# Editing a minibinder against a Bacillota prophage protein

The starting design is a 64-residue minibinder that lays two helices and a tail loop against a prophage protein from Bacillota, or possibly one domain of it.

Target sequence: MRSSISARNISTAFVPNQTDNLIIQNLLPYEGTPLAIVKFKEICNDLSDYAYWFMLSTLWVSYSGFSELELWKELFSSNRGNKSISLMKPDELSALKKLPNKLTVYRAHRENELDWIAYTLDKKIAERFARERGSSEVTTYKVKKSDVLAYFTRRGEQEIIIIDNKKVKRRE

Starting design: MTEEERRLDRELRRLLLRTAVLGYAKISNAAASGSQTVEEAGIEMFRKIDRVERELAKVPRERF

None of these binders has been made or tested; all structures and outcomes are computed.

On binder helix 1, L16, L17, A20, V21 and Y24 cover a largely nonpolar target surface that includes I24, L28, F54, L59 and V61. On helix 2, F46 meets target I10 and F54, while D50 and E53 form salt bridges with target K89. In the tail, R61 pairs with target E157.

## L to Y at position 56, F to N at position 64

What comes of a tyrosine late in helix 2 and an asparagine ending the tail?

The pair is predicted to be neutral and is not kept. Y56 rests on target R155 as leucine does. Position 64 leaves target G65 for W60 and Y63 and adds backbone hydrogen bonds to target R107 and R110, without evident benefit.

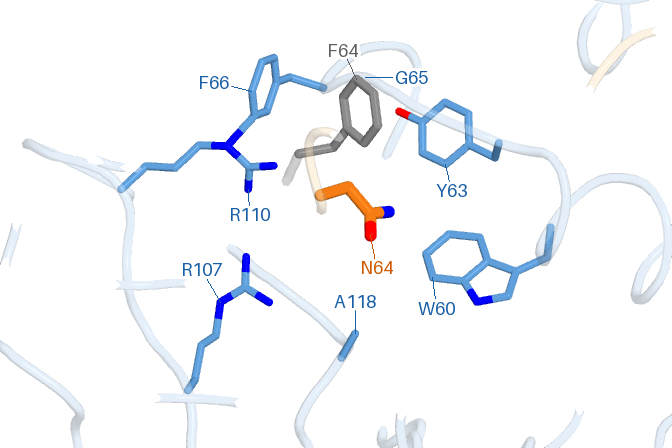
F to N at position 64, with the old side chain gray, the new one orange, and target residues including W60, Y63 and R107 blue. Here and below, any dashes link polar atoms that lie close in one sampled model; the text goes by what most predictions agree on, which may be fewer bonds.

## L to F at position 17, A to P at position 57

How do a phenylalanine in helix 1 and a proline in helix 2 fare?

The modelled interaction gets weaker. F17 keeps target E31 and L59 and adds L27, but P57 only grazes target R155, where alanine sits snugly. Proline may disturb the helix, or the ring may fit poorly.

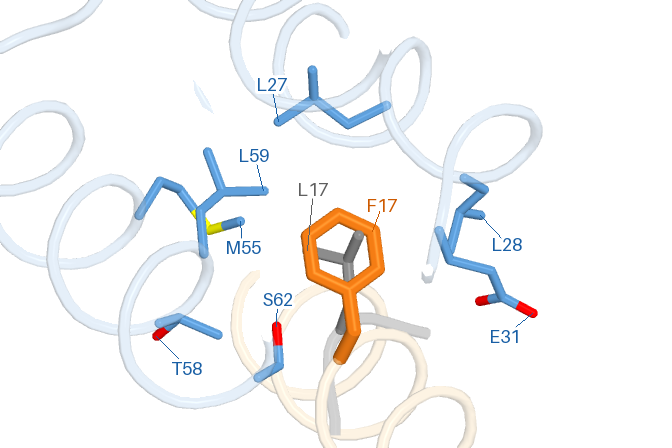
L to F at position 17, beside target L27, E31 and L59.

## L to K at position 16, R to H at position 61

What if helix 1 takes a lysine and the tail a histidine?

Predicted affinity is lower. K16 loses leucine's close fit against target V61 and S62. H61 hydrogen-bonds to target R155 and E157 but lacks the salt bridge to E157. Either loss could matter.

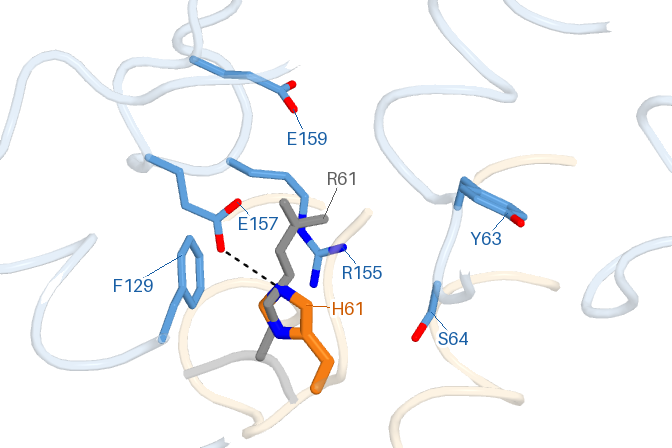
R to H at position 61, near target R155 and E157.

## E to D at position 39, E to M at position 62

Does it matter if one glutamate shortens and another turns nonpolar?

The calculation sees little difference, so the starting design remains the best design so far. Neither glutamate has a lasting target contact. D39, in helix 2, reaches target I5, while M62, in the tail, merely brushes target S64, G65 and F66.

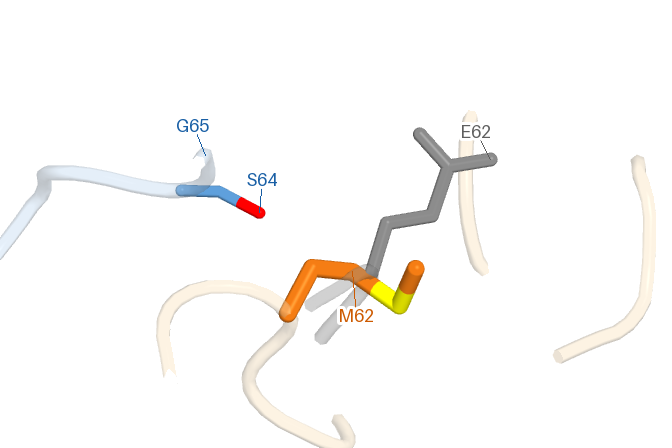
E to M at position 62, near target S64 and G65, with the old binder overlaid on the new pose.

## S to A at position 28

What does removing a hydroxyl from helix 1 do?

The edit is predicted to be beneficial and is carried forward. A28 settles against target Q18 and N21, which serine hardly reaches, and binder I27 gains contact with target P16. Alanine's preference for helices may help seat this stretch.

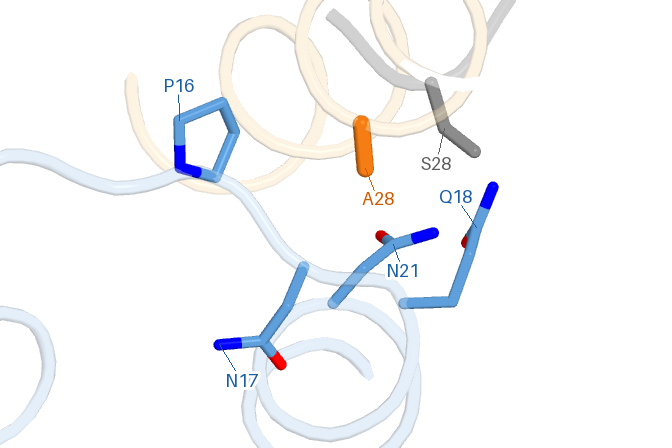
S to A at position 28, near target Q18 and N21, with the old binder overlaid on the new pose.

## L to S at position 16, R to Y at position 63

How about a serine in helix 1 with a tyrosine in the tail?

By the model, this variant is less likely to bind. S16 largely loses leucine's packing on target T58 and S62. Y63 hydrogen-bonds to target E159 but cannot replace arginine's salt bridges with E157 and E159. Both polar replacements of L16 fare poorly, though neither comes alone.

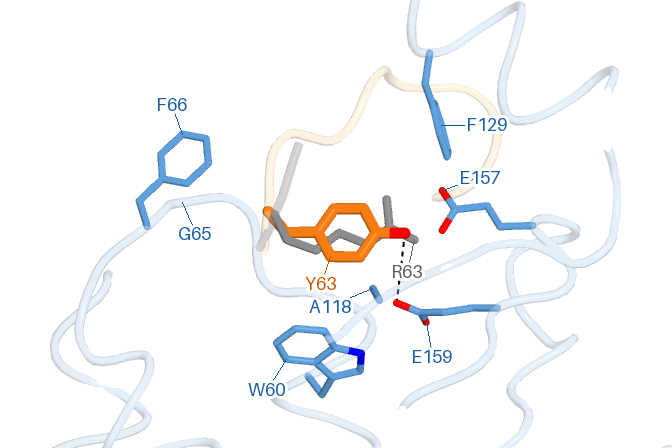
R to Y at position 63, among target W60, A118, E157 and E159.

## E to D at position 53

What happens when this helix 2 acid is one carbon shorter?

The calculation disfavors it. E53 forms salt bridges with both target K89 and R154; D53 still touches R154 but bridges only to K89. Several hydrogen bonds from the tail also disappear. With the charge unchanged, reach probably matters.

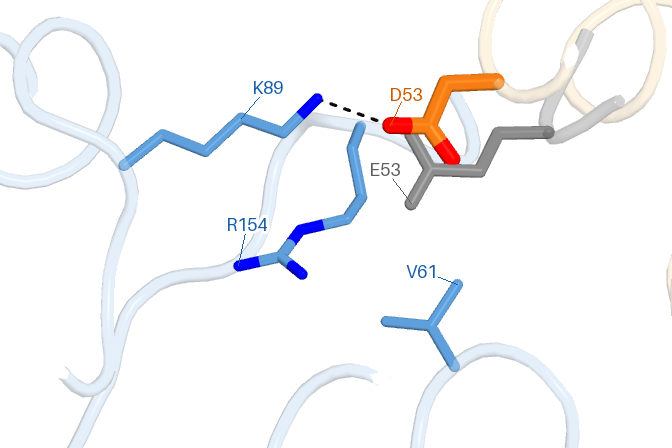
E to D at position 53, beside target K89 and R154.

## R to G at position 13, A to V at position 31

How does helix 1 respond to a glycine and a valine?

The modelled interaction gets stronger, and both edits join the best design so far. G13 gives up most of arginine's contact with target S62, and V31 only skims target P16. However, binder D9 gains a hydrogen bond to target S64 and a salt bridge with R155. Removing arginine may let D9 settle, but neither edit is isolated.

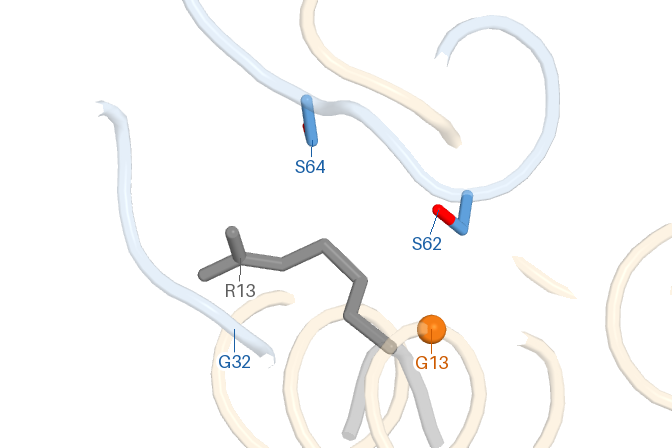
R to G at position 13, near target S62 and S64.

## A to Y at position 20, R to I at position 61

What follows from a large ring in helix 1 and an isoleucine in the tail?

Together they are predicted to be deleterious. Y20 extends alanine's contact with target F54 to I24 and M55, but binder Y24 and I49 lose F54, which suggests crowding. I61 forfeits salt bridges with target E157 and E159, another plausible cost.

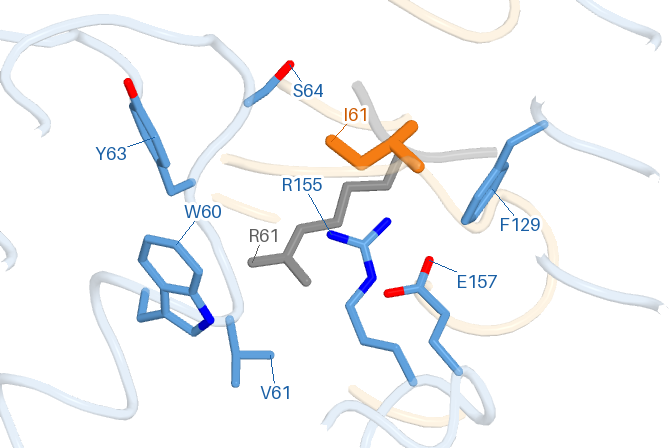
R to I at position 61, near target S64, R155 and E157.

## R to L at position 14, F to H at position 64

What if helix 1 gains a leucine and the tail ends in histidine?

Predicted affinity falls. L14 touches target E31 as arginine does, but offers that acid no positive charge. H64 keeps target W60 while losing phenylalanine's contacts with F66, L69, W72 and others. This step cannot separate the two effects.

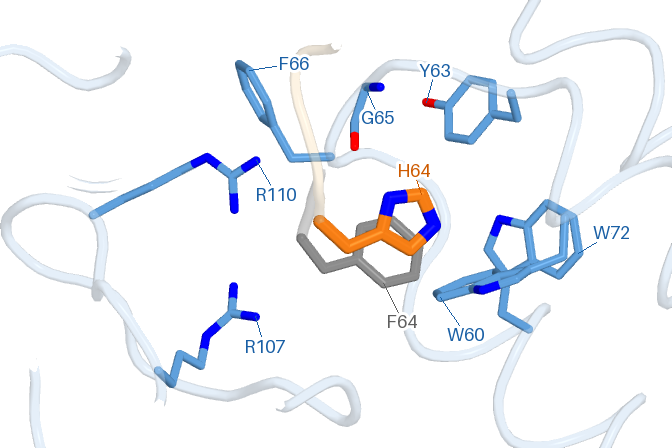
F to H at position 64, near target W60, F66 and W72.

## G to S at position 42, F to H at position 64

How does that histidine fare alongside a serine in helix 2?

The calculation favors this pair, and both edits are kept. S42 lies against target F14, which glycine scarcely meets, and binder M45 shifts from target F14 to F54. H64 sheds phenylalanine's packing and retains just a backbone hydrogen bond to target R107, so serine seems the likelier contributor.

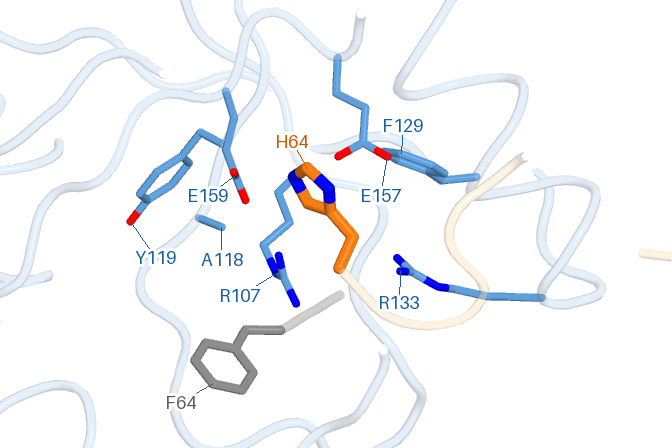
F to H at position 64, near target R107, A118 and F129, with the old binder overlaid on the new pose.

## K to S at position 48, P to R at position 60

Does moving a positive charge from helix 2 to the tail matter?

Predicted affinity stays about level, and neither edit is kept. Position 48 makes no steady contact either way. P60 only grazes target E132 and R155, whereas R60 meets target R128, where like charges may offset the added packing.

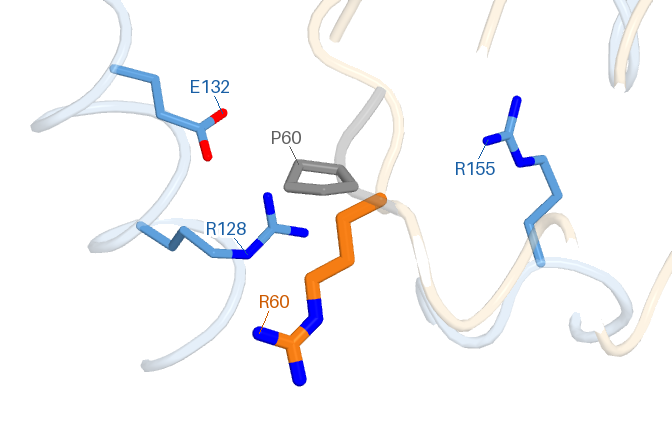
P to R at position 60, near target R128, E132 and R155.

## R to H at position 61, R to T at position 63

What comes of replacing two tail arginines with smaller polar residues?

The modelled interaction is much the same, so the arginines stay. H61 trades salt bridges with target E157 and E159 for hydrogen bonds to S64, R155 and E157. T63, replacing a loosely engaged arginine, hydrogen-bonds to target R133 and touches F129. These gains may balance the lost bridges.

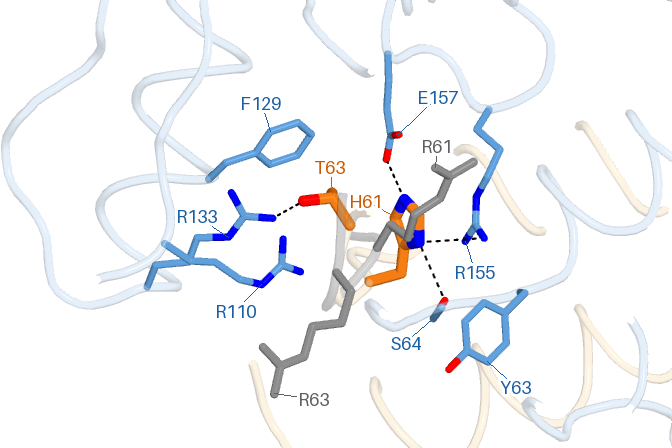
R to H at position 61 and R to T at position 63, near target S64, R133, R155 and E157.

## H to F at position 64

What does restoring the terminal phenylalanine do on its own?

It is predicted to be neutral, and H64 stays. F64 nestles among target W60, F66, L69 and W72, where histidine offers only its backbone bond to target R107. The contacts do not explain why so much packing brings no gain.

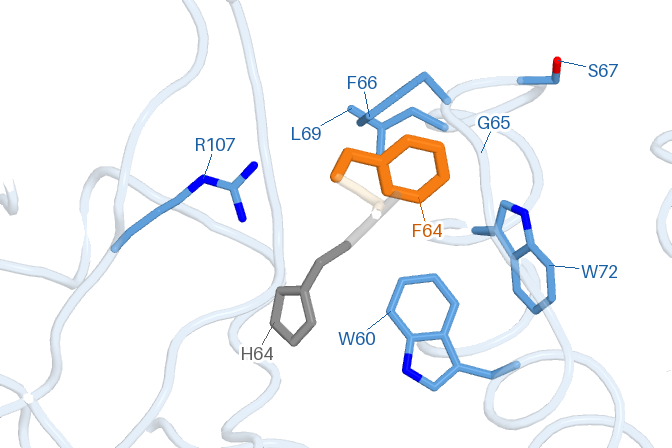
H to F at position 64, among target W60, F66, L69 and W72, with the old binder overlaid on the new pose.

## I to F at position 27, R to K at position 61

How do an added ring in helix 1 and a lysine in the tail perform?

The model rates this variant less likely to bind. F27 meets target F14 and P16 just as isoleucine does. K61 stays positive yet loses the salt bridges with target E157 and E159, perhaps because it lacks arginine's broad, forked tip.

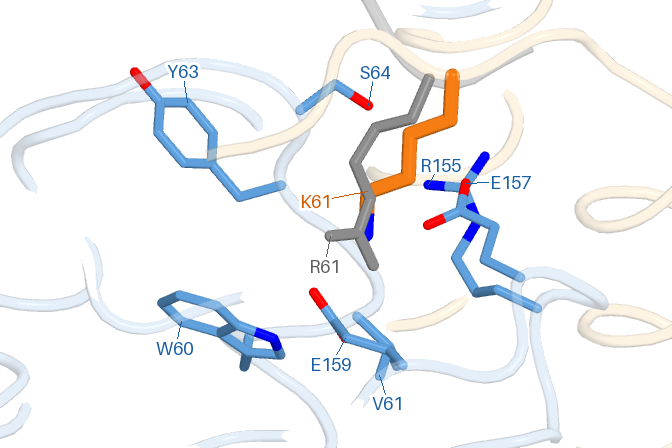
R to K at position 61, near target R155, E157 and E159.

## Y to S at position 24, L to F at position 56

What if helix 1 loses a ring and helix 2 gains one?

Predicted affinity is far lower. Y24 spans target F14, P16, D20, N21, I24 and F54, while S24 only brushes N21 and I24. F56 keeps target R155 and adds S62. Since an earlier pair tolerates tyrosine at 56, losing Y24 is the likelier cause.

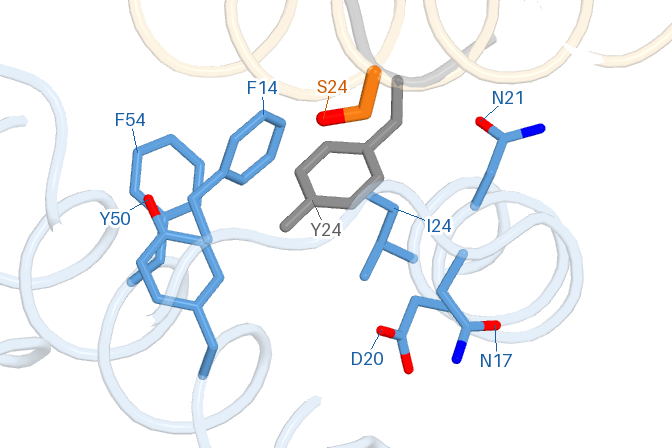
Y to S at position 24, among target F14, N21, I24 and F54.

## I to A at position 27, H to F at position 64

How does a trimmed helix 1 side chain combine with the terminal phenylalanine?

The calculation has no clear preference, and the best design so far stands. A27 keeps target P16 but loses F14, while binder Y24 loses target F54 and gains hydrogen bonds to N17 and D20. F64 again adds packing around target W60.

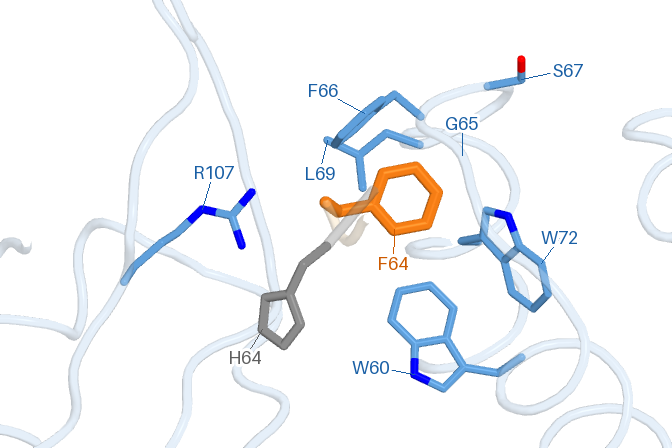
H to F at position 64, near target W60, F66 and W72, with the old binder overlaid on the new pose.

## S to G at position 42

What happens when this helix 2 serine alone returns to glycine?

The modelled interaction weakens. G42 has little contact with target F14, binder Y24 loses F14 too, and binder M45 slips from target F54 back to F14. This isolates serine's contribution, which may come from filling a small gap or steadying the helix.

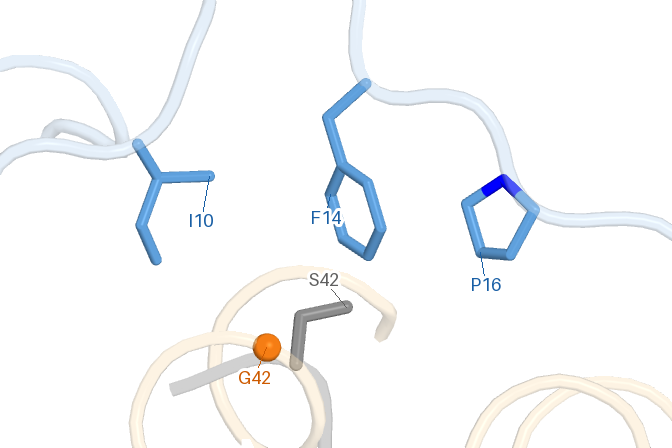
S to G at position 42, beside target I10, F14 and P16.

## Y to F at position 24, D to E at position 50

What is the effect of dropping a hydroxyl in helix 1 and lengthening an acid in helix 2?

The pair is predicted to be deleterious. F24 holds target F14, I24 and F54 but no longer rests on P16, D20 or N21. E50 loses aspartate's salt bridge with target K89. Either edit could be responsible.

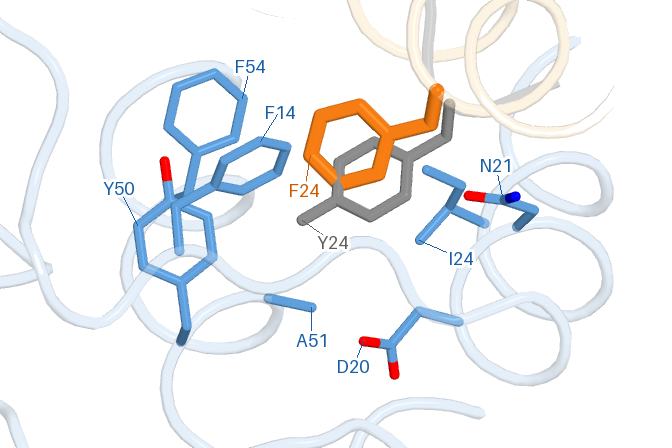
Y to F at position 24, among target F14, D20, N21 and F54.

## The final design and what the target wants

The overall best design is: MTEEERRLDRELGRLLLRTAVLGYAKIANAVASGSQTVEEASIEMFRKIDRVERELAKVPRERH

It carries R to G at position 13, S to A at position 28, A to V at position 31, G to S at position 42 and F to H at position 64. By the model, it is far more likely to bind than the start, and its interface is predicted with confidence.

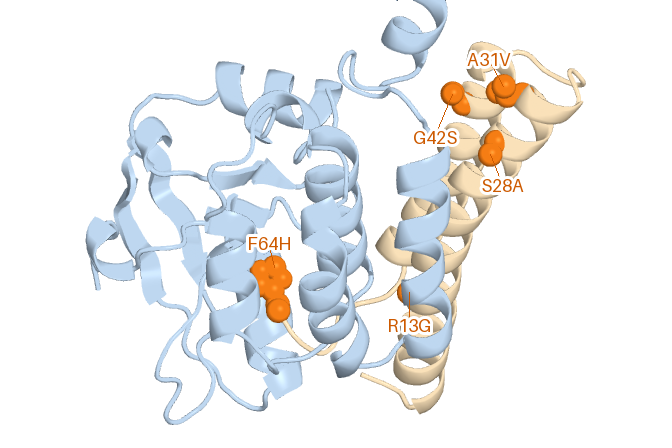
The final complex, with the target pale blue, the binder pale orange and side chains that differ from the start as orange spheres.

The predictions favor a nonpolar binder face over target F14, I24 and F54, with tyrosine at 24 supported by V21 and F46. Single edits support small residues nearby: alanine over serine at 28, and serine over glycine at 42.

They also favor acids that reach the target's basic residues: binder E53 for K89 and R154, binder D50 for K89, and binder D9 for R155. Of these, only E53 is varied alone. Arginine at binder position 61 suits target E157 and E159, although histidine paired with T63 does about as well. Extra packing from position 64 brings no predicted gain.

The calculation disfavors shortening binder E53 and, most sharply, the variant with serine at 24. On the weaker evidence of paired edits, it also argues against polar residues at 16, large rings at 17 or 20, glutamate at 50, proline at 57, and isoleucine or lysine at 61.